# Mutational analysis of a minibinder against a bacterial DUF386 protein

The target is a bacterial protein containing a DUF386 domain. Its site is built largely from β-strands and adjoining loops, and it mixes hydrophobic side chains with many polar and charged ones.

Target sequence: MIIDRTDRIENYNGLVENFREAVEFALSLSDKPAGRYECGSLPAGEVFAMVQEGETKPREDGRIEAHRKYIDVQIMLDGGETVYYADIKDLKEIEPYSEEKDAAFYAAGGQPARIEKGMFYVVLPHDGHMPCRELDGPGTYRKIVLKIKWN

Starting binder, a helical protein of 80 residues: SLSVFERLANLALEAFSDDARLVEALRKKVEEIRARQAAGDPLVESDEGAVEELEGFLYSAGFDGQVPIIDRLIAEAKSQ

Structure prediction before any mutation:
Amino acid sequence: MIIDRTDRIENYNGLVENFREAVEFALSLSDKPAGRYECGSLPAGEVFAMVQEGETKPREDGRIEAHRKYIDVQIMLDGGETVYYADIKDLKEIEPYSEEKDAAFYAAGGQPARIEKGMFYVVLPHDGHMPCRELDGPGTYRKIVLKIKWN
Amino acid sequence: SLSVFERLANLALEAFSDDARLVEALRKKVEEIRARQAAGDPLVESDEGAVEELEGFLYSAGFDGQVPIIDRLIAEAKSQ
């Protein structure tokens, strides 16, 4: 799992194919309504993003998730969240991987990381993550969830 | 002849009917949009605006990891 400030995100351009273009696309959505957006400058299905707005939830209400087809780059635009992390090798699945969802699920747990405005994180296929948890009690967030096809 | 907004609302309520917390939040959002439409809120006065508002809710709330399902429901609502 990578956690850094968004103003250093270009240092990670070599992480995966299309990272630079995908991040430029994602940041162009900063003022867009909540919703799903396709990166039209790349082939269909290579890169898409969501703009998300919501309320943080208690840790115990969550599930750890992991993906196989896409990696997440999550960019916090306003407010914040706690994301919990654990390597999936240390977890027991409660819901097996679904091709349709591009997800497997695991019980709540993991190590907390505070993600505030001006930060981003990257999760790879082995990074079990439980996002959108409370920082210091109830709060809100506005973030970009960028999906980049993993090869 | 329902609007795209009403078709999407119905499809989403059915698709997520086994999740009581999610269904309750969704019902509340749908009723909020209807009330704003009746009040002439320019963001949701048109069917397109109402659909955009509901889509944003679906992709944002506890529906993460459900993106392909939401994509399918939206496509179905718009094709009728």

All structures here are predicted, and every effect on binding is a computed judgment of the modelled interface rather than a measurement. Each candidate is made from the best design so far, called the template, and compared with it.

## 1. Pro42 to Glu

Mutating Pro42 to Glu in a binder loop is computed to be unfavorable. Neither residue keeps contact with the target, so the interface does not explain the result. Proline may help hold the loop in shape, and it stays.

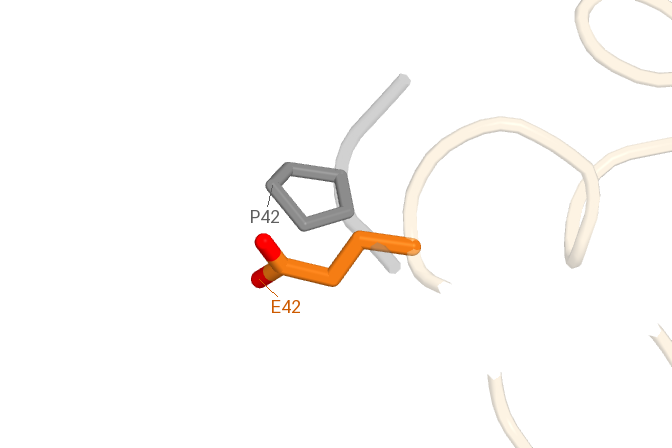
Pro42 to Glu, with the old side chain gray and the new one orange; target residues, blue in close-ups, are too distant to appear. These views use one predicted model apiece and draw its polar contacts as dashes; a bond that most other predictions lack is treated as absent in the text.

## 2. Tyr59 to Phe, Asp64 to His and Pro68 to Ala

This candidate combines Tyr59 to Phe in helix 3 with Asp64 to His and Pro68 to Ala in helix 4, and it ranks far worse. In the template, Tyr59 rests against target Gly35, Arg36 and Met50, Asp64 lies near the like-charged target Glu65, and Pro68 meets target Glu100 and Lys101. The mutant cannot be placed reliably on the target, and no single mutation can be blamed.

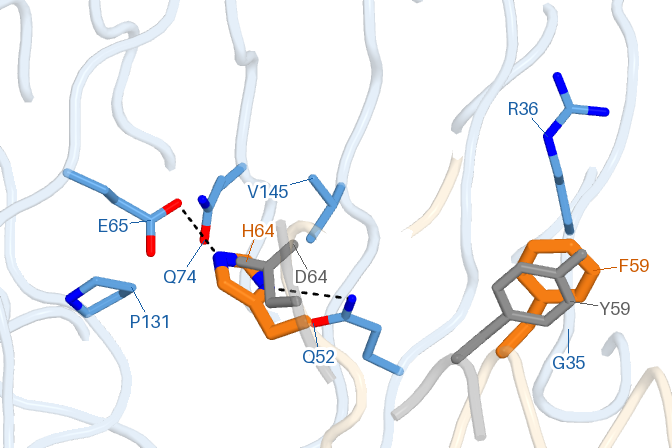
Asp64 to His and Tyr59 to Phe, with target residues including Gly35, Arg36, Gln52 and Glu65.

## 3. Pro68 to Phe

Pro68 to Phe, in helix 4, ranks better and enters the template. Where proline lies against target Glu100 and Lys101, the ring reaches Phe48, Tyr70 and Asp102. The gain could come from aromatic packing or from relieving the helix of a proline.

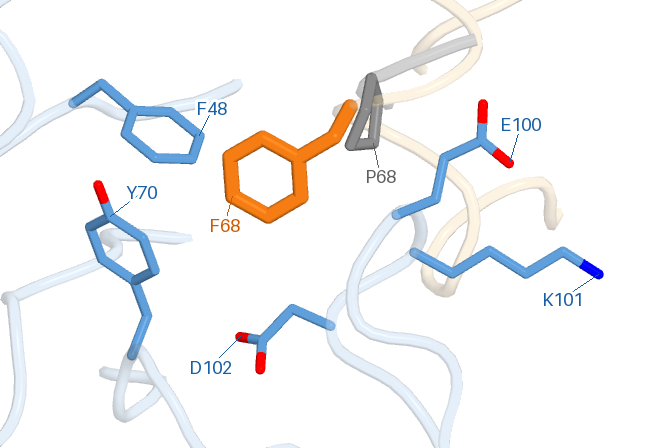
Pro68 to Phe, with target Phe48, Tyr70, Glu100, Lys101 and Asp102.

## 4. Gly62 to Gln

The loop mutation Gly62 to Gln leaves the ranking essentially unchanged and is not adopted. Neither residue engages the target consistently. Elsewhere, binder Arg21 loses its salt bridge to target Asp61, and binder Ser60 its hydrogen bond to the backbone of target Glu53, which suggests that neither link is essential.

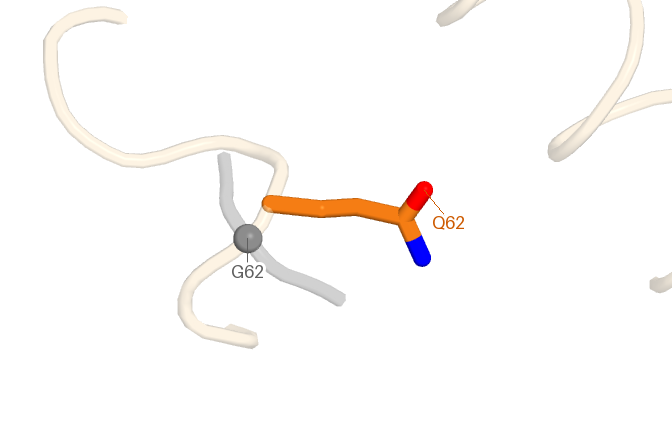
Gly62 to Gln, with no target residue near enough to be drawn.

## 5. Ile69 to Thr

Changing Ile69 to Thr in helix 4 is computed to be strongly unfavorable. Isoleucine leans on target Glu100 and Lys101, probably along the nonpolar stretches of their side chains, whereas the mutant has no dependable binding geometry. Threonine is smaller, more polar and less suited to a helix, and any of these could matter.

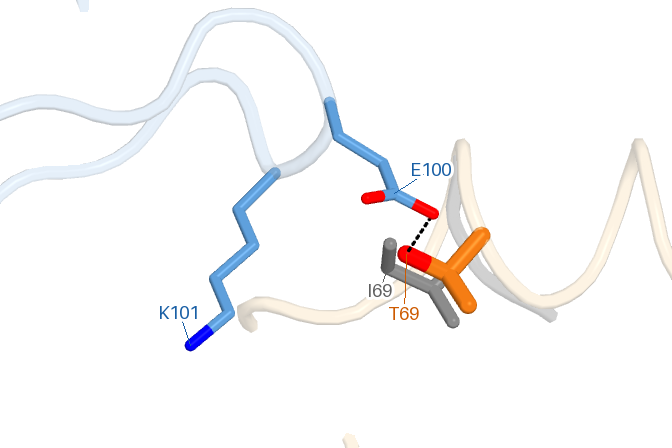
Ile69 to Thr, with target Glu100 and Lys101.

## 6. Gln66 to Lys

With Gln66 to Lys, also in helix 4, the candidate ranks far worse. Glutamine only grazes target Arg63 and Lys101, yet with lysine the predicted complex becomes uncertain. Repulsion between the added positive charge and these basic residues is a plausible cause.

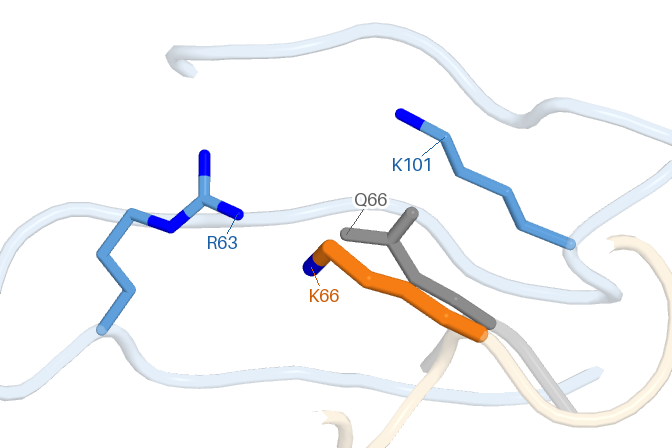
Gln66 to Lys, with target Arg63 and Lys101.

## 7. Phe63 to Asn

Phe63 to Asn, in the loop before helix 4, is computed to be favorable and is carried forward. The phenylalanine has no lasting contact with the target, while asparagine settles against target Phe105. A smaller, polar side chain may let this loop fit the surface more easily.

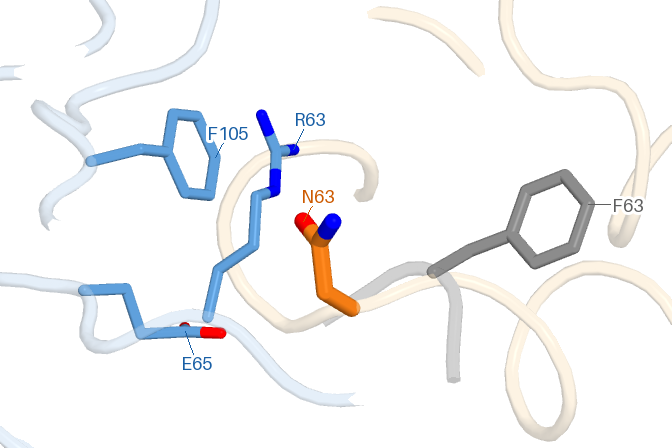
Binder Phe63 to Asn, with target Arg63, Glu65 and Phe105.

## 8. Arg21 to His

Arg21 to His, in helix 2, ranks about level with the template and is not kept. Arginine lies against target Asp61 and forms a salt bridge with it, whereas histidine makes no persistent contact. As in candidate 4, the bridge appears dispensable.

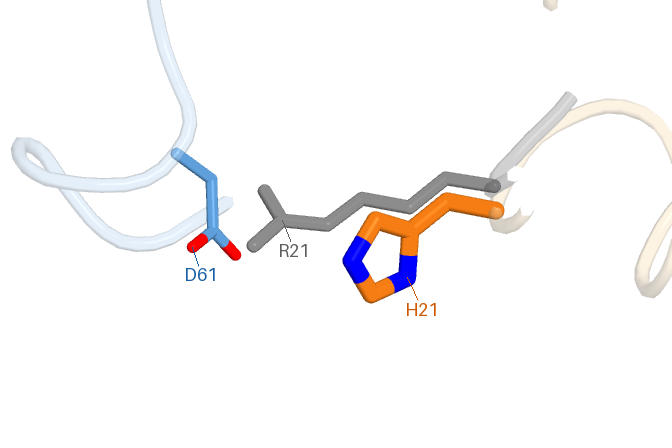
Arg21 to His, with target Asp61.

## 9. Tyr59 to Phe, Gly62 to Phe and Phe68 to Met

Together, Tyr59 to Phe in helix 3, Gly62 to Phe in the loop and Phe68 to Met in helix 4 rank far worse. Phe59 preserves the tyrosine's contacts, and Phe62, like glycine, only brushes target Gln52. Met68 retains target Tyr70 but gives up Phe48, Lys101 and Asp102. The missing hydroxyl, the bulkier loop and the reduced packing cannot be separated as causes.

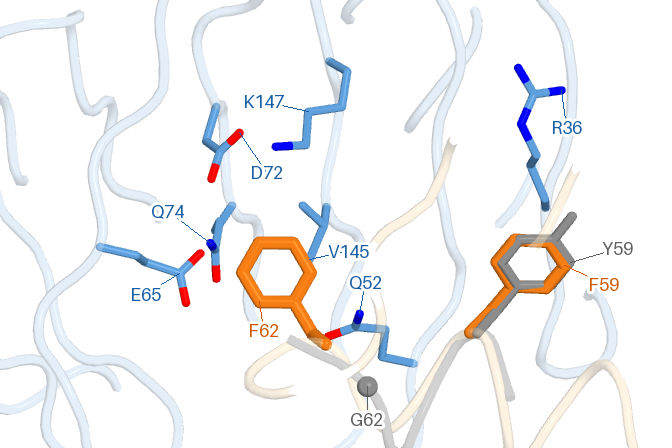
Tyr59 to Phe and Gly62 to Phe, with target residues including Arg36, Gln52, Glu65 and Lys147.

## 10. Phe68 to Ala

Phe68 to Ala, in helix 4, is computed to be roughly neutral, so phenylalanine stays. Alanine loses the ring's contacts and only skims target Glu100, but binder Asp64 now meets target His67 and forms a salt bridge with target Lys147. These gains may offset the loss, or the benefit in candidate 3 may owe more to removing proline than to adding a ring.

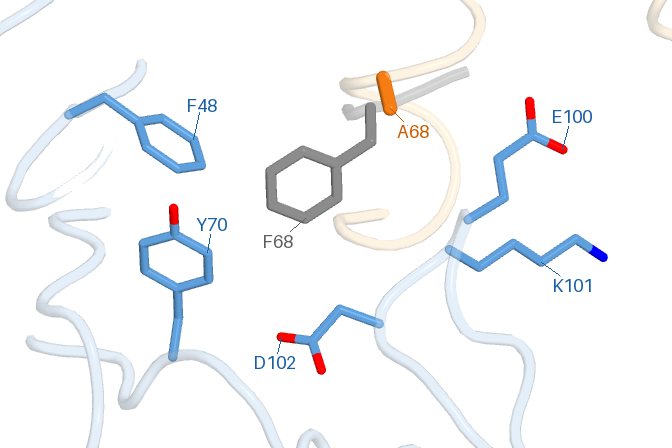
Phe68 to Ala, with target Phe48, Tyr70, Glu100, Lys101 and Asp102.

## 11. Gly56 to Ala

Mutating Gly56 to Ala in helix 3 makes little difference to the ranking, and the template is unchanged. Glycine has only marginal contact with target Ala34 and Gly35, while the added methyl group sits against Ala34. It seems to fit without contributing much.

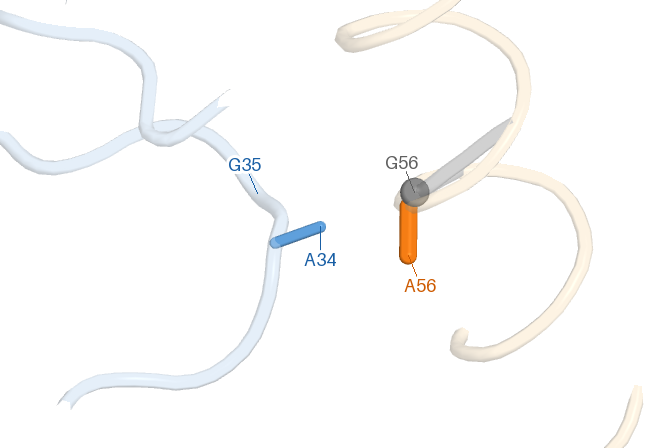
Gly56 to Ala, with target Ala34 and Gly35.

## 12. Arg72 to Glu

The charge reversal Arg72 to Glu, in helix 4, ranks about the same and is not adopted. A salt bridge with target Glu100 gives way to neighboring negative charges. This tolerance suggests that the pair is flexible or screened by solvent.

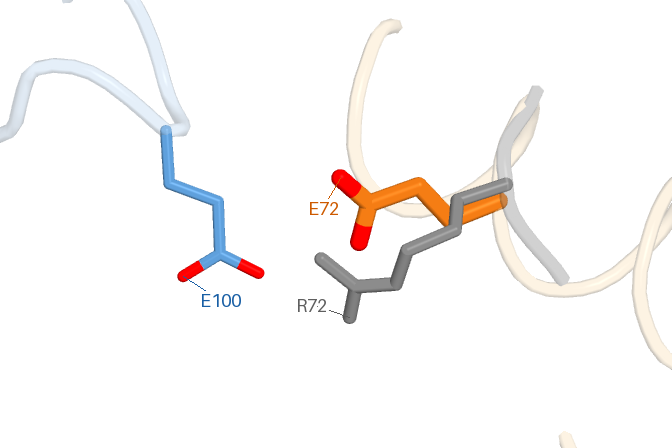
Arg72 to Glu, with target Glu100.

## 13. Tyr59 to Asn

Tyr59 to Asn, in helix 3, is computed to be highly unfavorable. Tyrosine covers target Gly35, Arg36 and Met50 while its backbone hydrogen-bonds to target Gln52. With asparagine, no reliable complex emerges, probably because the short polar side chain cannot replace the ring's packing.

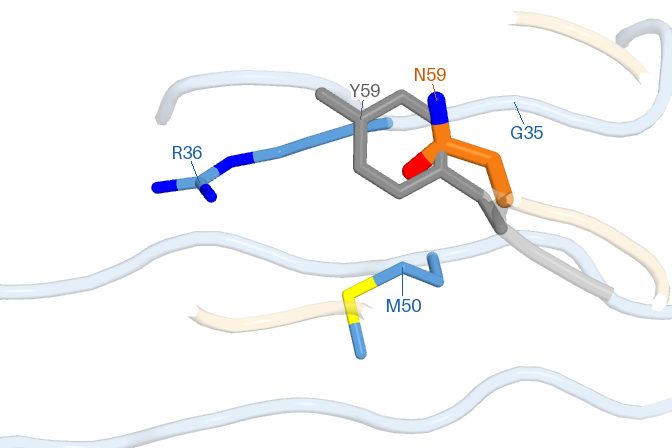
Tyr59 to Asn, with target Gly35, Arg36 and Met50.

## 14. Tyr59 to Trp

At the same position, Tyr59 to Trp ranks far worse. Tryptophan keeps both the packing partners and the backbone hydrogen bond, so the contacts do not account for the drop. Aromatic character alone seems insufficient, and tyrosine's size or hydroxyl may matter.

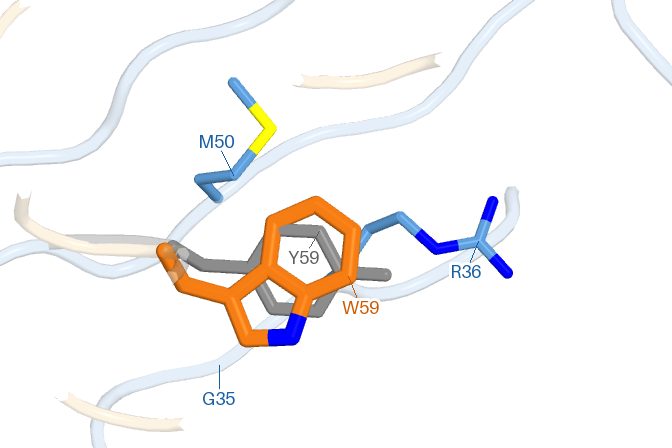
Tyr59 to Trp, with target Gly35, Arg36 and Met50.

## 15. Tyr59 to Lys

The candidate carrying Tyr59 to Lys ranks far worse too. Its position on the target is uncertain, leaving no new contacts to compare. Lysine lacks the flat ring that lies over target Gly35 and Met50, and it may be repelled by target Arg36.

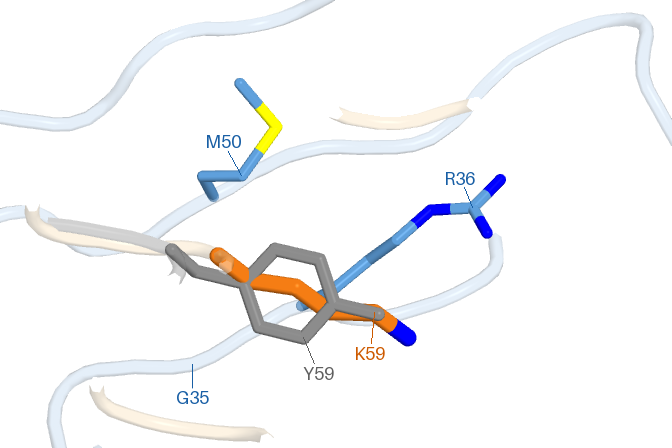
Tyr59 to Lys, with target Gly35, Arg36 and Met50.

## 16. Phe5 to Leu, Gly62 to Gln and Ile74 to Val

Phe5 to Leu in helix 1, Gly62 to Gln in the loop and Ile74 to Val in helix 4 are jointly computed to be favorable, and all enter the template. Positions 5 and 74 have no sustained target contact before or after. Whereas glycine scarcely reaches target Gln52, Gln62 hydrogen-bonds to target Arg133, Tyr141 and the Glu55 backbone, and it nestles against Lys57 and Cys132.

An amide both donates and accepts hydrogen bonds, which suits this polar patch. However, the same mutation is neutral in candidate 4, so its new contacts may depend on binder Asn63 or on the accompanying mutations, and it cannot take sole credit.

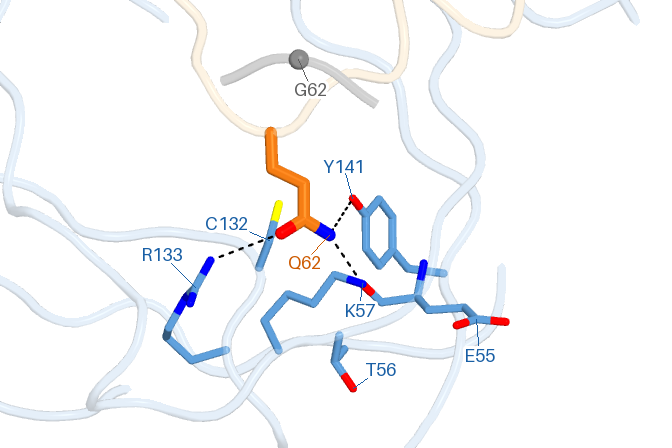
Gly62 to Gln, with the old binder laid onto the new pose, beside target Glu55, Thr56, Lys57, Cys132, Arg133 and Tyr141.

## 17. Val67 to Tyr

Val67 to Tyr, in helix 4, ranks worse, and valine is retained. Valine fits against the hydrophobic target residues Phe48 and Met50. Tyrosine keeps Met50, reaches Lys147 and hydrogen-bonds to Gln52, but it loses Phe48. Compact nonpolar packing seems to be worth more here than the added polar contact.

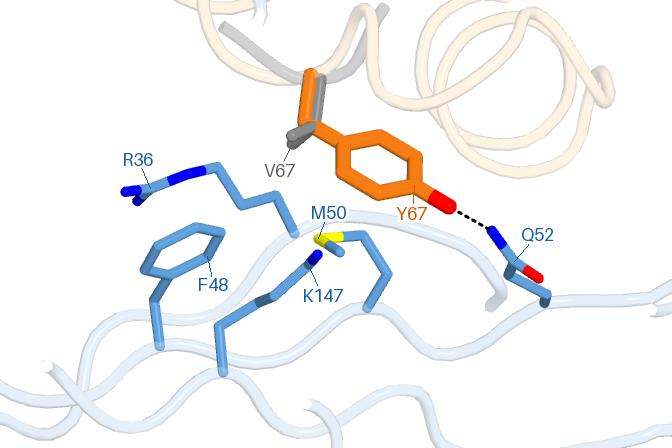
Val67 to Tyr, with target Arg36, Phe48, Met50, Gln52 and Lys147.

## The final design and the target's preferences

The best design is candidate 16, which carries Phe5 to Leu, Gly62 to Gln, Phe63 to Asn, Pro68 to Phe and Ile74 to Val. It ranks far better than the starting binder, and its interface is predicted with confidence.

Final sequence: SLSVLERLANLALEAFSDDARLVEALRKKVEEIRARQAAGDPLVESDEGAVEELEGFLYSAQNDGQVFIIDRLVAEAKSQ

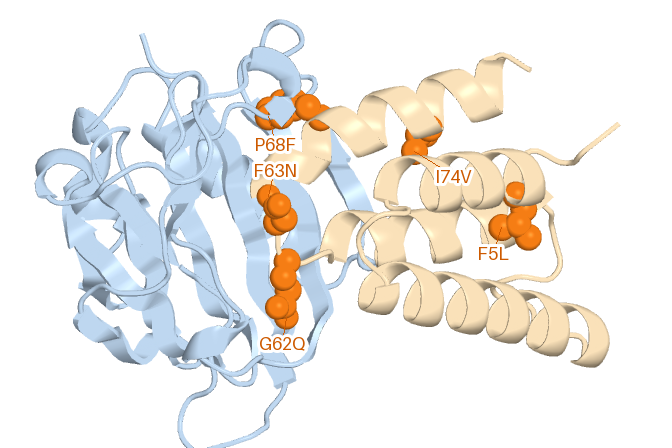
The whole final complex, with the target pale blue, the binder pale orange and the side chains that differ from the start as orange spheres.

The predictions favor an interface carried by binder helices 3 and 4 and the loop between them. They call for tyrosine at position 59 over target Gly35, Arg36 and Met50, a compact hydrophobic residue at 67 against target Phe48 and Met50, and isoleucine at 69 beside target Glu100 and Lys101. At 68, phenylalanine is preferred to proline, although alanine does about as well as the ring. In the loop, they favor asparagine at 63 and, in the final combination, a hydrogen-bonding glutamine at 62.

The salt bridges from binder Arg21 and Arg72 appear to add little to predicted binding. The binder changes to avoid are replacing Tyr59, even with tryptophan, putting lysine at 66 near the target's basic residues, enlarging Val67 to tyrosine, exchanging Ile69 for threonine and, away from the interface, mutating Pro42 to glutamate.